# A minibinder against a ubiquitin-like protease family profile domain-containing protein

Target sequence: MDYLTIADDLVFRDEKTDERVVFNYFTWVEVIKGIIFKYTEKSKEDIDFLVLSHSLVKNANNNYISVVLCSHEVEYHWAMLIVYGELYWNHGVTQNEPDGYWDWETDYRKSNGLAEDSFVFID

Starting minibinder: SMTLWEQVVEKMKKAIETGDKDDILEALKYMQRYRKQKRESGDKVSEEERFIMRSFERDYGPKLLQ

The predicted pose of the binder on its target:
Amino acid sequence: MDYLTIADDLVFRDEKTDERVVFNYFTWVEVIKGIIFKYTEKSKEDIDFLVLSHSLVKNANNNYISVVLCSHEVEYHWAMLIVYGELYWNHGVTQNEPDGYWDWETDYRKSNGLAEDSFVFID
Amino acid sequence: SMTLWEQVVEKMKKAIETGDKDDILEALKYMQRYRKQKRESGDKVSEEERFIMRSFERDYGPKLLQ
Repeated sequence: MDYLTIADDLVFRDEKTDERVVFNYFTWVEVIKGIIFKYTEKSKEDIDFLVLSHSLVKNANNNYISVVLCSHEVEYHWAMLIVYGELYWNHGVTQNEPDGYWDWETDYRKSNGLAEDSFVFID
Repeated sequence: SMTLWEQVVEKMKKAIETGDKDDILEALKYMQRYRKQKRESGDKVSEEERFIMRSFERDYGPKLLQ
């Protein structure tokens, strides 16, 4: 997967209801990478490879259903799942977001010019 | 009026009863709304709520991809 295929402002539509979601896919990926860098020992190079090669990430923008599946959990969950696998809390990693996580994530998005929200649902 | 969590539970129950892809998808959308509400308020999703939602996604999410 190359960098040019990962973009913000992707629009997906439910054909049955005409409901839409704006998927900021680039932002979503960068937040996941940032979480892994902050909360694990992995280098930036290893993080890039791990995240961009993971099937969860590669399939996220396939269609409306895939986007909704990615949207129902926070990026911290996906980040820890990518690094540790299912049941990542068995590796000494919290199931809930760590203390200070949301302040950090908000600042991370701002300081890196990322979208405020990874998913914006439009009726 | 029902709280947002109560609405998530009702959507999950309907999806479990029907097995319909549209109902499963609707439940996941309500989970996204609930998670967003918690993020914006600075509150955490409880351990029980998290277990319930993840169990639902594990059991019913794959049906969306069939």

The target was a ubiquitin-like protease family profile domain-containing protein from Pseudomonadota, possibly a single domain of it. The 66-residue binder met it mainly through helices 2 and 3. The target site comprised a hydrophobic patch (Tyr64, Ile65, Val68 and Leu69), the neighboring His72 and Glu73, a polar loop from Gln95 to Asp99, and further acidic residues, including Glu19 and Asp117. All structures and binding effects described here were computed, not measured.

## Helix 2 and the surface around target His72

Round 1 combined Gln32Asn with Pro62Val, and the variant ranked far lower than the starting design. Binder Gln32 had rested against target Ser71 and Phe121, whereas Pro62, in helix 3, had no lasting contact. Asparagine is one methylene shorter and may have fallen short of that surface, but no reliable complex was obtained, and neither substitution was tested alone.

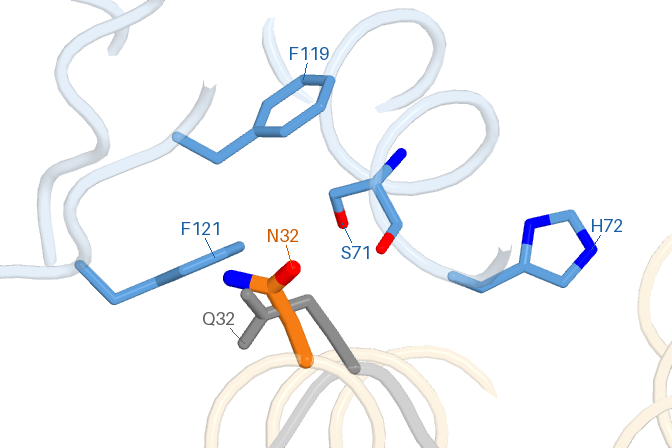
Gln32Asn, with the old side chain in gray, the new one in orange, and target Ser71, His72, Phe119 and Phe121 in blue. The close-ups each come from a single predicted structure, whose polar contacts are dashed; only those that persist from model to model count as bonds in the text.

Round 2 introduced Arg35Tyr and Phe51Asn, giving a better predicted binder. Binder Arg35 had hydrogen-bonded to the backbone of target His72 and lain against Glu73 and Val74. Tyrosine packed against these same residues and hydrogen-bonded to Glu73, its ring and hydroxyl plausibly suiting a partly polar surface. Asn51 grazed target Gln95, where phenylalanine had made no steady contact. Binder Glu47 also replaced Arg50 as a hydrogen-bond partner of Gln95, while Arg50 gained a salt bridge to target Glu97. Credit could not be divided, and both substitutions were carried forward.

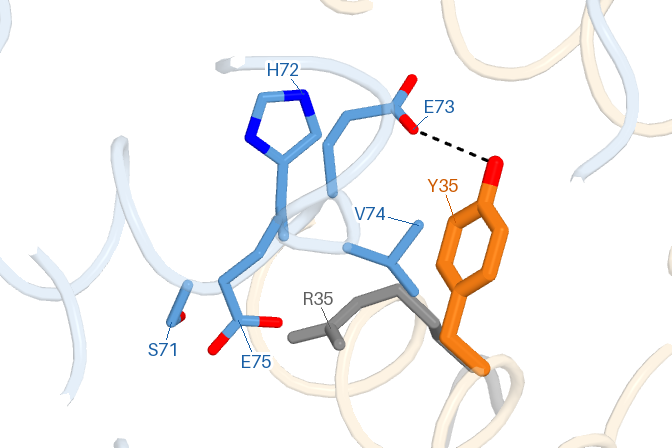
Arg35Tyr beside target His72, Glu73 and Val74.

In round 3, Lys29Arg with Glu47Gln was predicted to destabilize the complex relative to the best design so far. Binder Lys29 had formed a salt bridge with target Glu19, hydrogen-bonded to Tyr64, and packed against Tyr64, Val68 and Phe121. Arginine retained Glu19 and Phe121 but lost Tyr64 and Val68. Since binder Gln47 still bonded to target Gln95 and added Asn96, a poor fit of the broader arginine seemed the likelier cause.

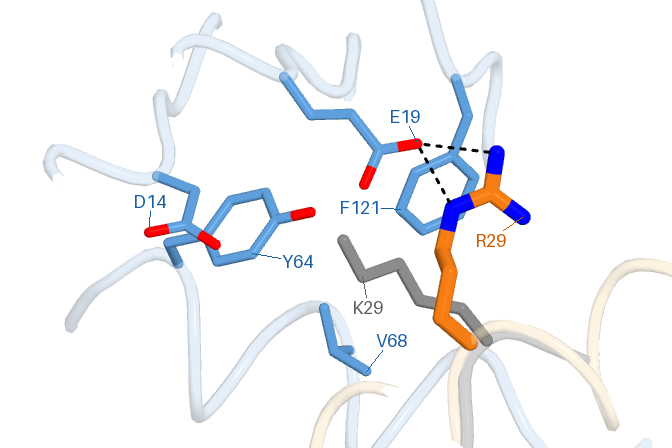
Lys29Arg among target Glu19, Tyr64, Val68 and Phe121.

Round 4 paired Leu25Tyr with Arg54Lys, and the result was expected to be a much weaker binder. Binder Leu25 had covered target Ile65 and Val68. Arg54, in helix 3, had made a salt bridge to target Glu73 and hydrogen bonds to His77, Tyr88 and Gln95. Tyrosine may have crowded the hydrophobic patch, and lysine cannot spread hydrogen bonds as widely as arginine, but the model was too uncertain to confirm either idea.

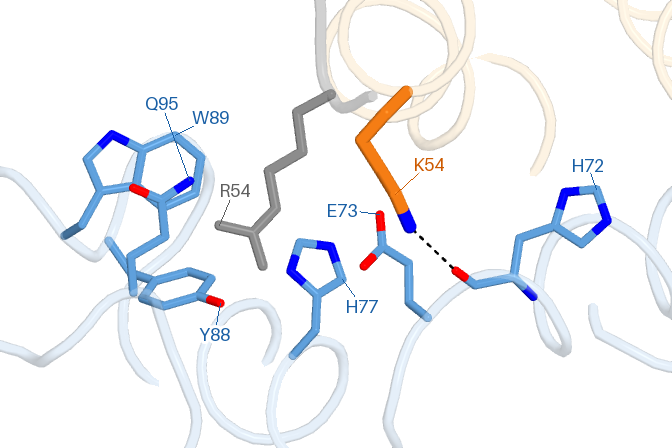
Arg54Lys near target Glu73, His77, Tyr88 and Gln95.

Leu28Ser and Ser46Tyr, in round 5, ranked far lower. Binder Leu28 had packed against target Leu69 and His72, while the loop residue Ser46 only brushed target Asn96. The variant could not be placed with confidence, so the loss of leucine's nonpolar surface remained only a plausible explanation.

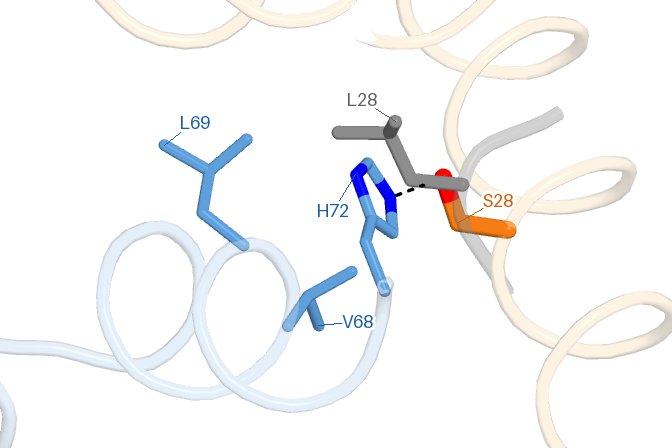
Leu28Ser facing target Val68, Leu69 and His72.

Round 6 tested Met31Ile alone and produced a much poorer predicted binder. Both side chains lay against target His72. Elsewhere, binder Glu47 lost its hydrogen bond to target Gln95, and binder Arg50 gained a salt bridge to target Glu73. These modest changes did not explain so large a drop.

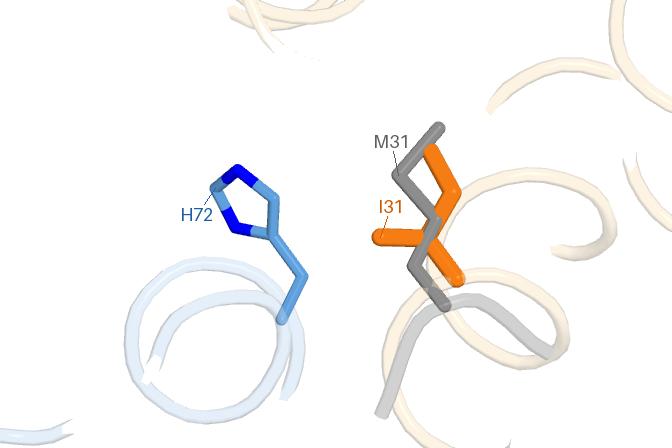
Met31Ile next to target His72.

## The acidic contacts at target Glu19, Asp117 and Asp99

In round 7, Lys29Tyr and Arg39Thr were predicted to destabilize the complex greatly. Binder Tyr29 merely skimmed target Tyr64, giving up lysine's salt bridge to Glu19. Binder Arg39, although close to the like-charged target Arg109, had packed against Trp102 and paired with Asp117; threonine held no steady contact. The binder also shifted, and its Lys44 parted from target Asp99. Removing positive charges from opposite acidic partners probably contributed.

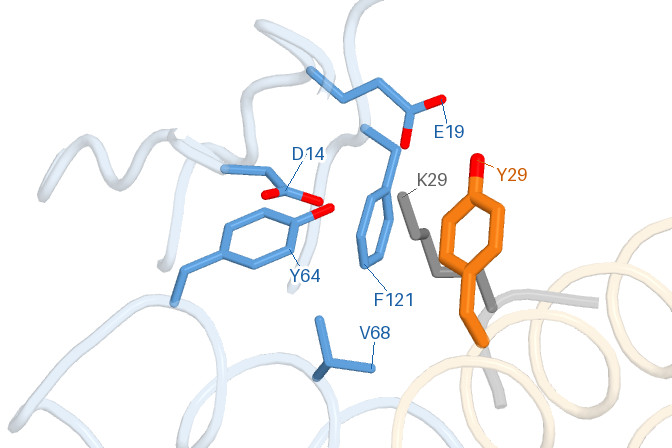
Lys29Tyr near target Glu19, Tyr64, Val68 and Phe121.

Round 8 isolated Lys29Tyr, which ranked lower than the best design so far. The ring packed against target Phe121 but did not replace lysine's links to Glu19, Tyr64 and Val68. The drop was smaller than in round 7, suggesting that Arg39Thr had added a cost there.

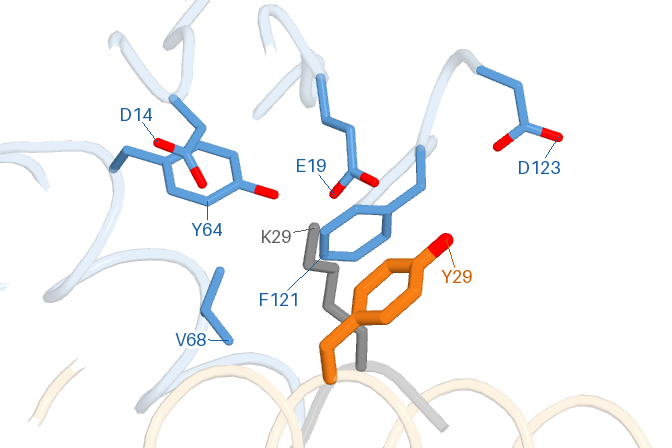
Lys29Tyr with target Glu19, Tyr64, Phe121 and Asp123.

Round 9 brought Lys44Arg and Leu65Lys, leaving the ranking essentially unchanged. In the binder's loop, arginine preserved the salt bridge to target Asp99 and added a hydrogen bond to the Glu97 backbone. Binder Lys65 only grazed target Leu69, against which leucine had packed. A gain may have offset a loss, or neither mattered much. The pair was not retained.

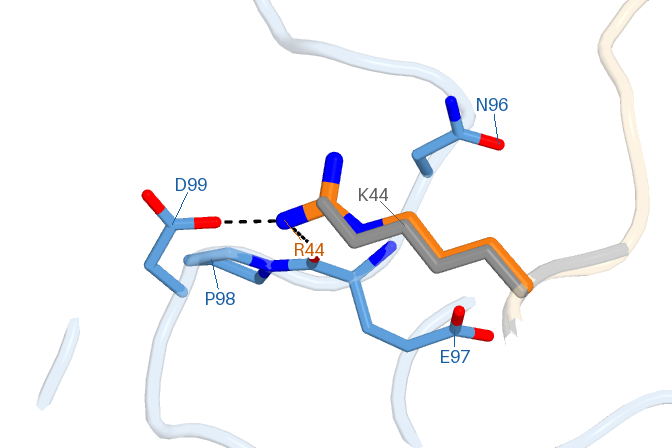
Lys44Arg alongside target Asn96, Glu97, Pro98 and Asp99.

Arg39Ile with Arg54Phe, in round 10, gave a far poorer predicted binder. The arginines had formed salt bridges with target Asp117 and Glu73, respectively, and Arg54 had supplied a hydrogen-bond network. Nonpolar side chains can provide neither, a likely reason for the result, although no dependable bound structure emerged.

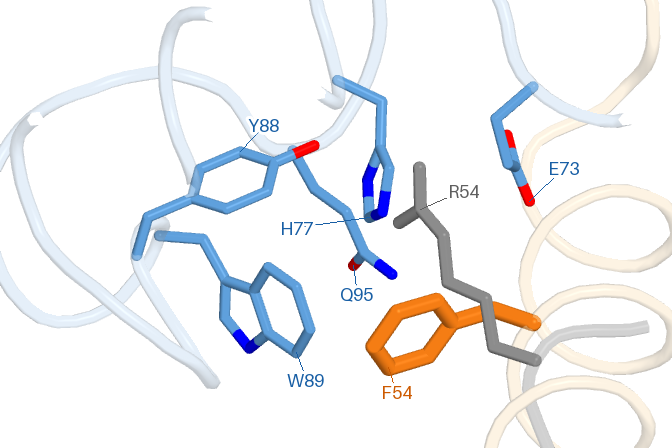
Arg54Phe near target Glu73, His77, Tyr88, Trp89 and Gln95.

## Helix 3, its preceding loop and target His72

Round 11 made Glu47Asp and Glu57Ser, and this design was expected to be a stronger binder than the round 2 design. The shorter Asp47 hydrogen-bonded to target Asn96 instead of Gln95. Binder Ser57 kept glutamate's packing against target His72 and added a hydrogen bond to it. Removing a negative charge near an acidic target may also have helped. The effects were not separated, and both substitutions were kept.

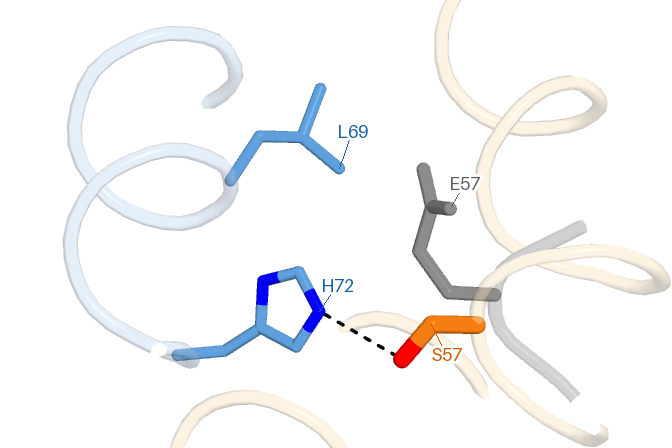
Glu57Ser beside target Leu69 and His72.

In round 12, Gly61Ala was predicted to stabilize the complex and was carried forward. Glycine and alanine each made only glancing contact with target Leu69, so the contacts did not account for the gain. Alanine favors helices more than glycine does and may have steadied helix 3.

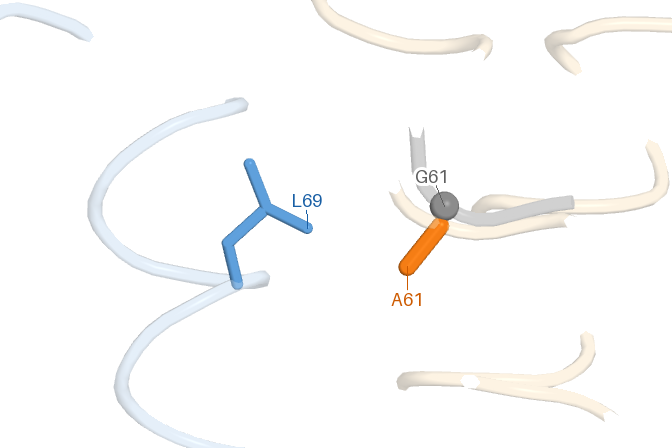
Gly61Ala near target Leu69.

Ser46Thr, in round 13, ranked about level with the best design so far and was not adopted. Neither side chain engaged the target steadily from this binder loop, consistent with a neutral exchange of similar residues.

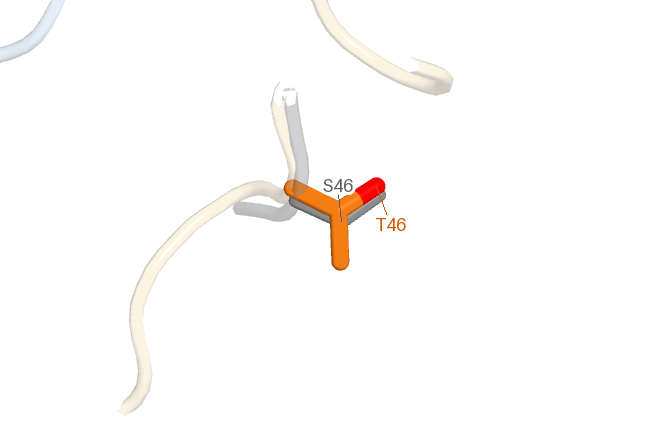
Ser46Thr, with no target residue close enough to be drawn.

Round 14 repeated Met31Ile, this time with little change in predicted binding. Isoleucine again lay against target His72, as methionine did, and methionine was retained. The contrast with round 6 suggested that tolerance depended on the substitutions acquired since, or that the prediction was variable; the contacts offered no answer.

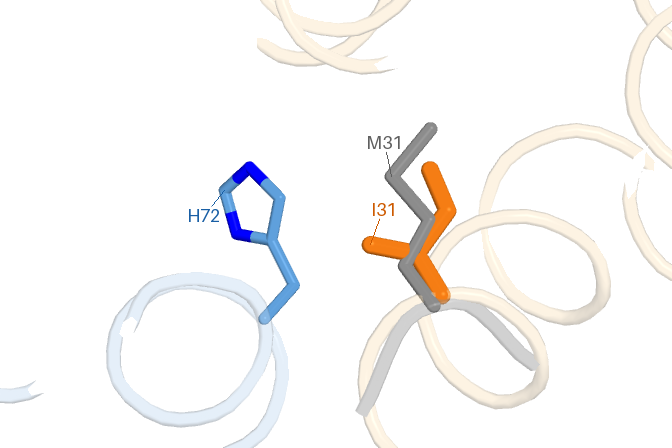
Met31Ile beside target His72.

## Target Glu19, Glu73 and the hydrophobic patch

Round 15 combined Lys29Val and Arg54Asn and ranked far lower. Binder Val29 retained only the packing against target Phe121, while Asn54 scarcely reached target Glu73 and Asn96. The salt bridges from both positions disappeared, as did hydrogen bonds from binder Asp47, Arg50 and Asn51 to the target's polar loop. Short, neutral side chains apparently lacked the necessary reach and charge.

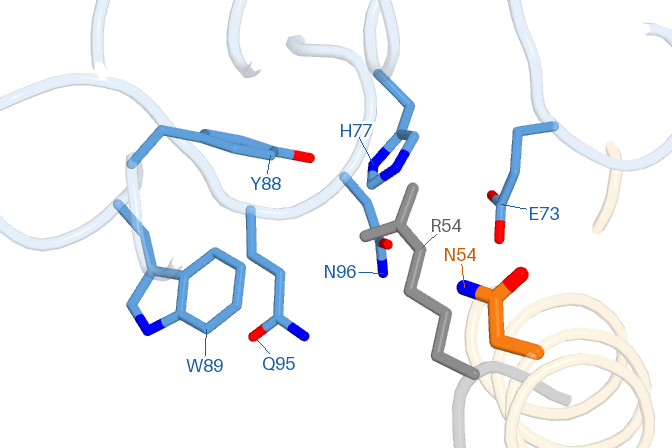
Arg54Asn near target Glu73, His77, Gln95 and Asn96.

With Leu25Trp and Leu28Gln, the round 16 design was expected to be a much weaker binder. Binder Leu25 had fitted against target Tyr64, Ile65 and Val68, and Leu28 against target His72. Tryptophan may have been too bulky and glutamine too polar, but there was no trustworthy binding geometry to examine.

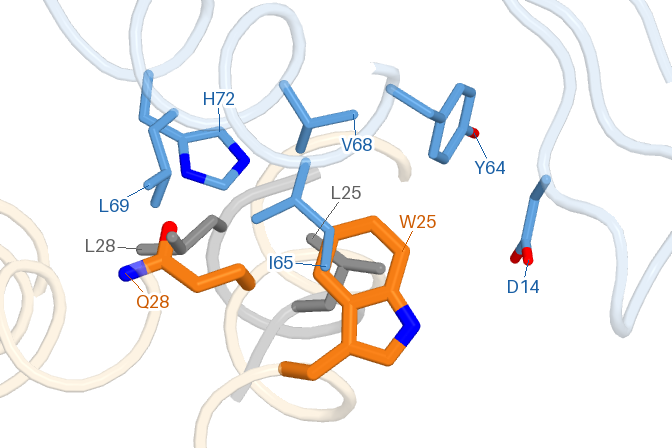
Leu25Trp and Leu28Gln facing target Tyr64, Ile65, Val68, Leu69 and His72.

## The whole interface

The best design overall came from round 12 and carried Arg35Tyr, Glu47Asp, Phe51Asn, Glu57Ser and Gly61Ala. It ranked far higher than the start, with a confidently predicted interface.

Final minibinder: SMTLWEQVVEKMKKAIETGDKDDILEALKYMQRYYKQKRESGDKVSDEERNIMRSFSRDYAPKLLQ

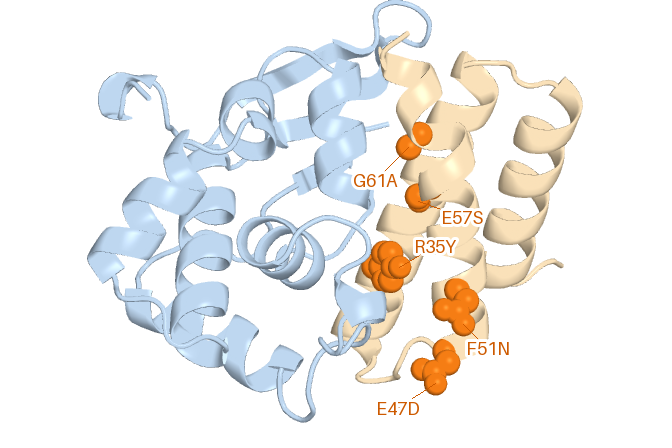
The final complex, with the target in pale blue, the binder in pale orange, and side chains that differ from the start as orange spheres.

The predictions favored long, positive binder side chains opposite the target's acids: Lys29 at Glu19, Arg39 at Asp117, and Arg54 at Glu73. Lysine outranked tyrosine at binder position 29 and seemed preferable even to arginine, whereas either lysine or arginine at position 44 reached target Asp99. The preferred designs kept binder Leu25 on the hydrophobic patch and surrounded target His72 with Leu28, Met31, an aromatic Tyr35 and a small, hydrogen-bonding Ser57. They also placed short polar residues at binder positions 47 and 51, facing target Asn96 and Gln95, and alanine at 61.

The predictions disfavored removing charge or reach at binder positions 29, 39 and 54, introducing large aromatics at 25, and placing polar residues at 28. Most of these lessons came from paired substitutions, so they were firmer for the combinations than for any single position.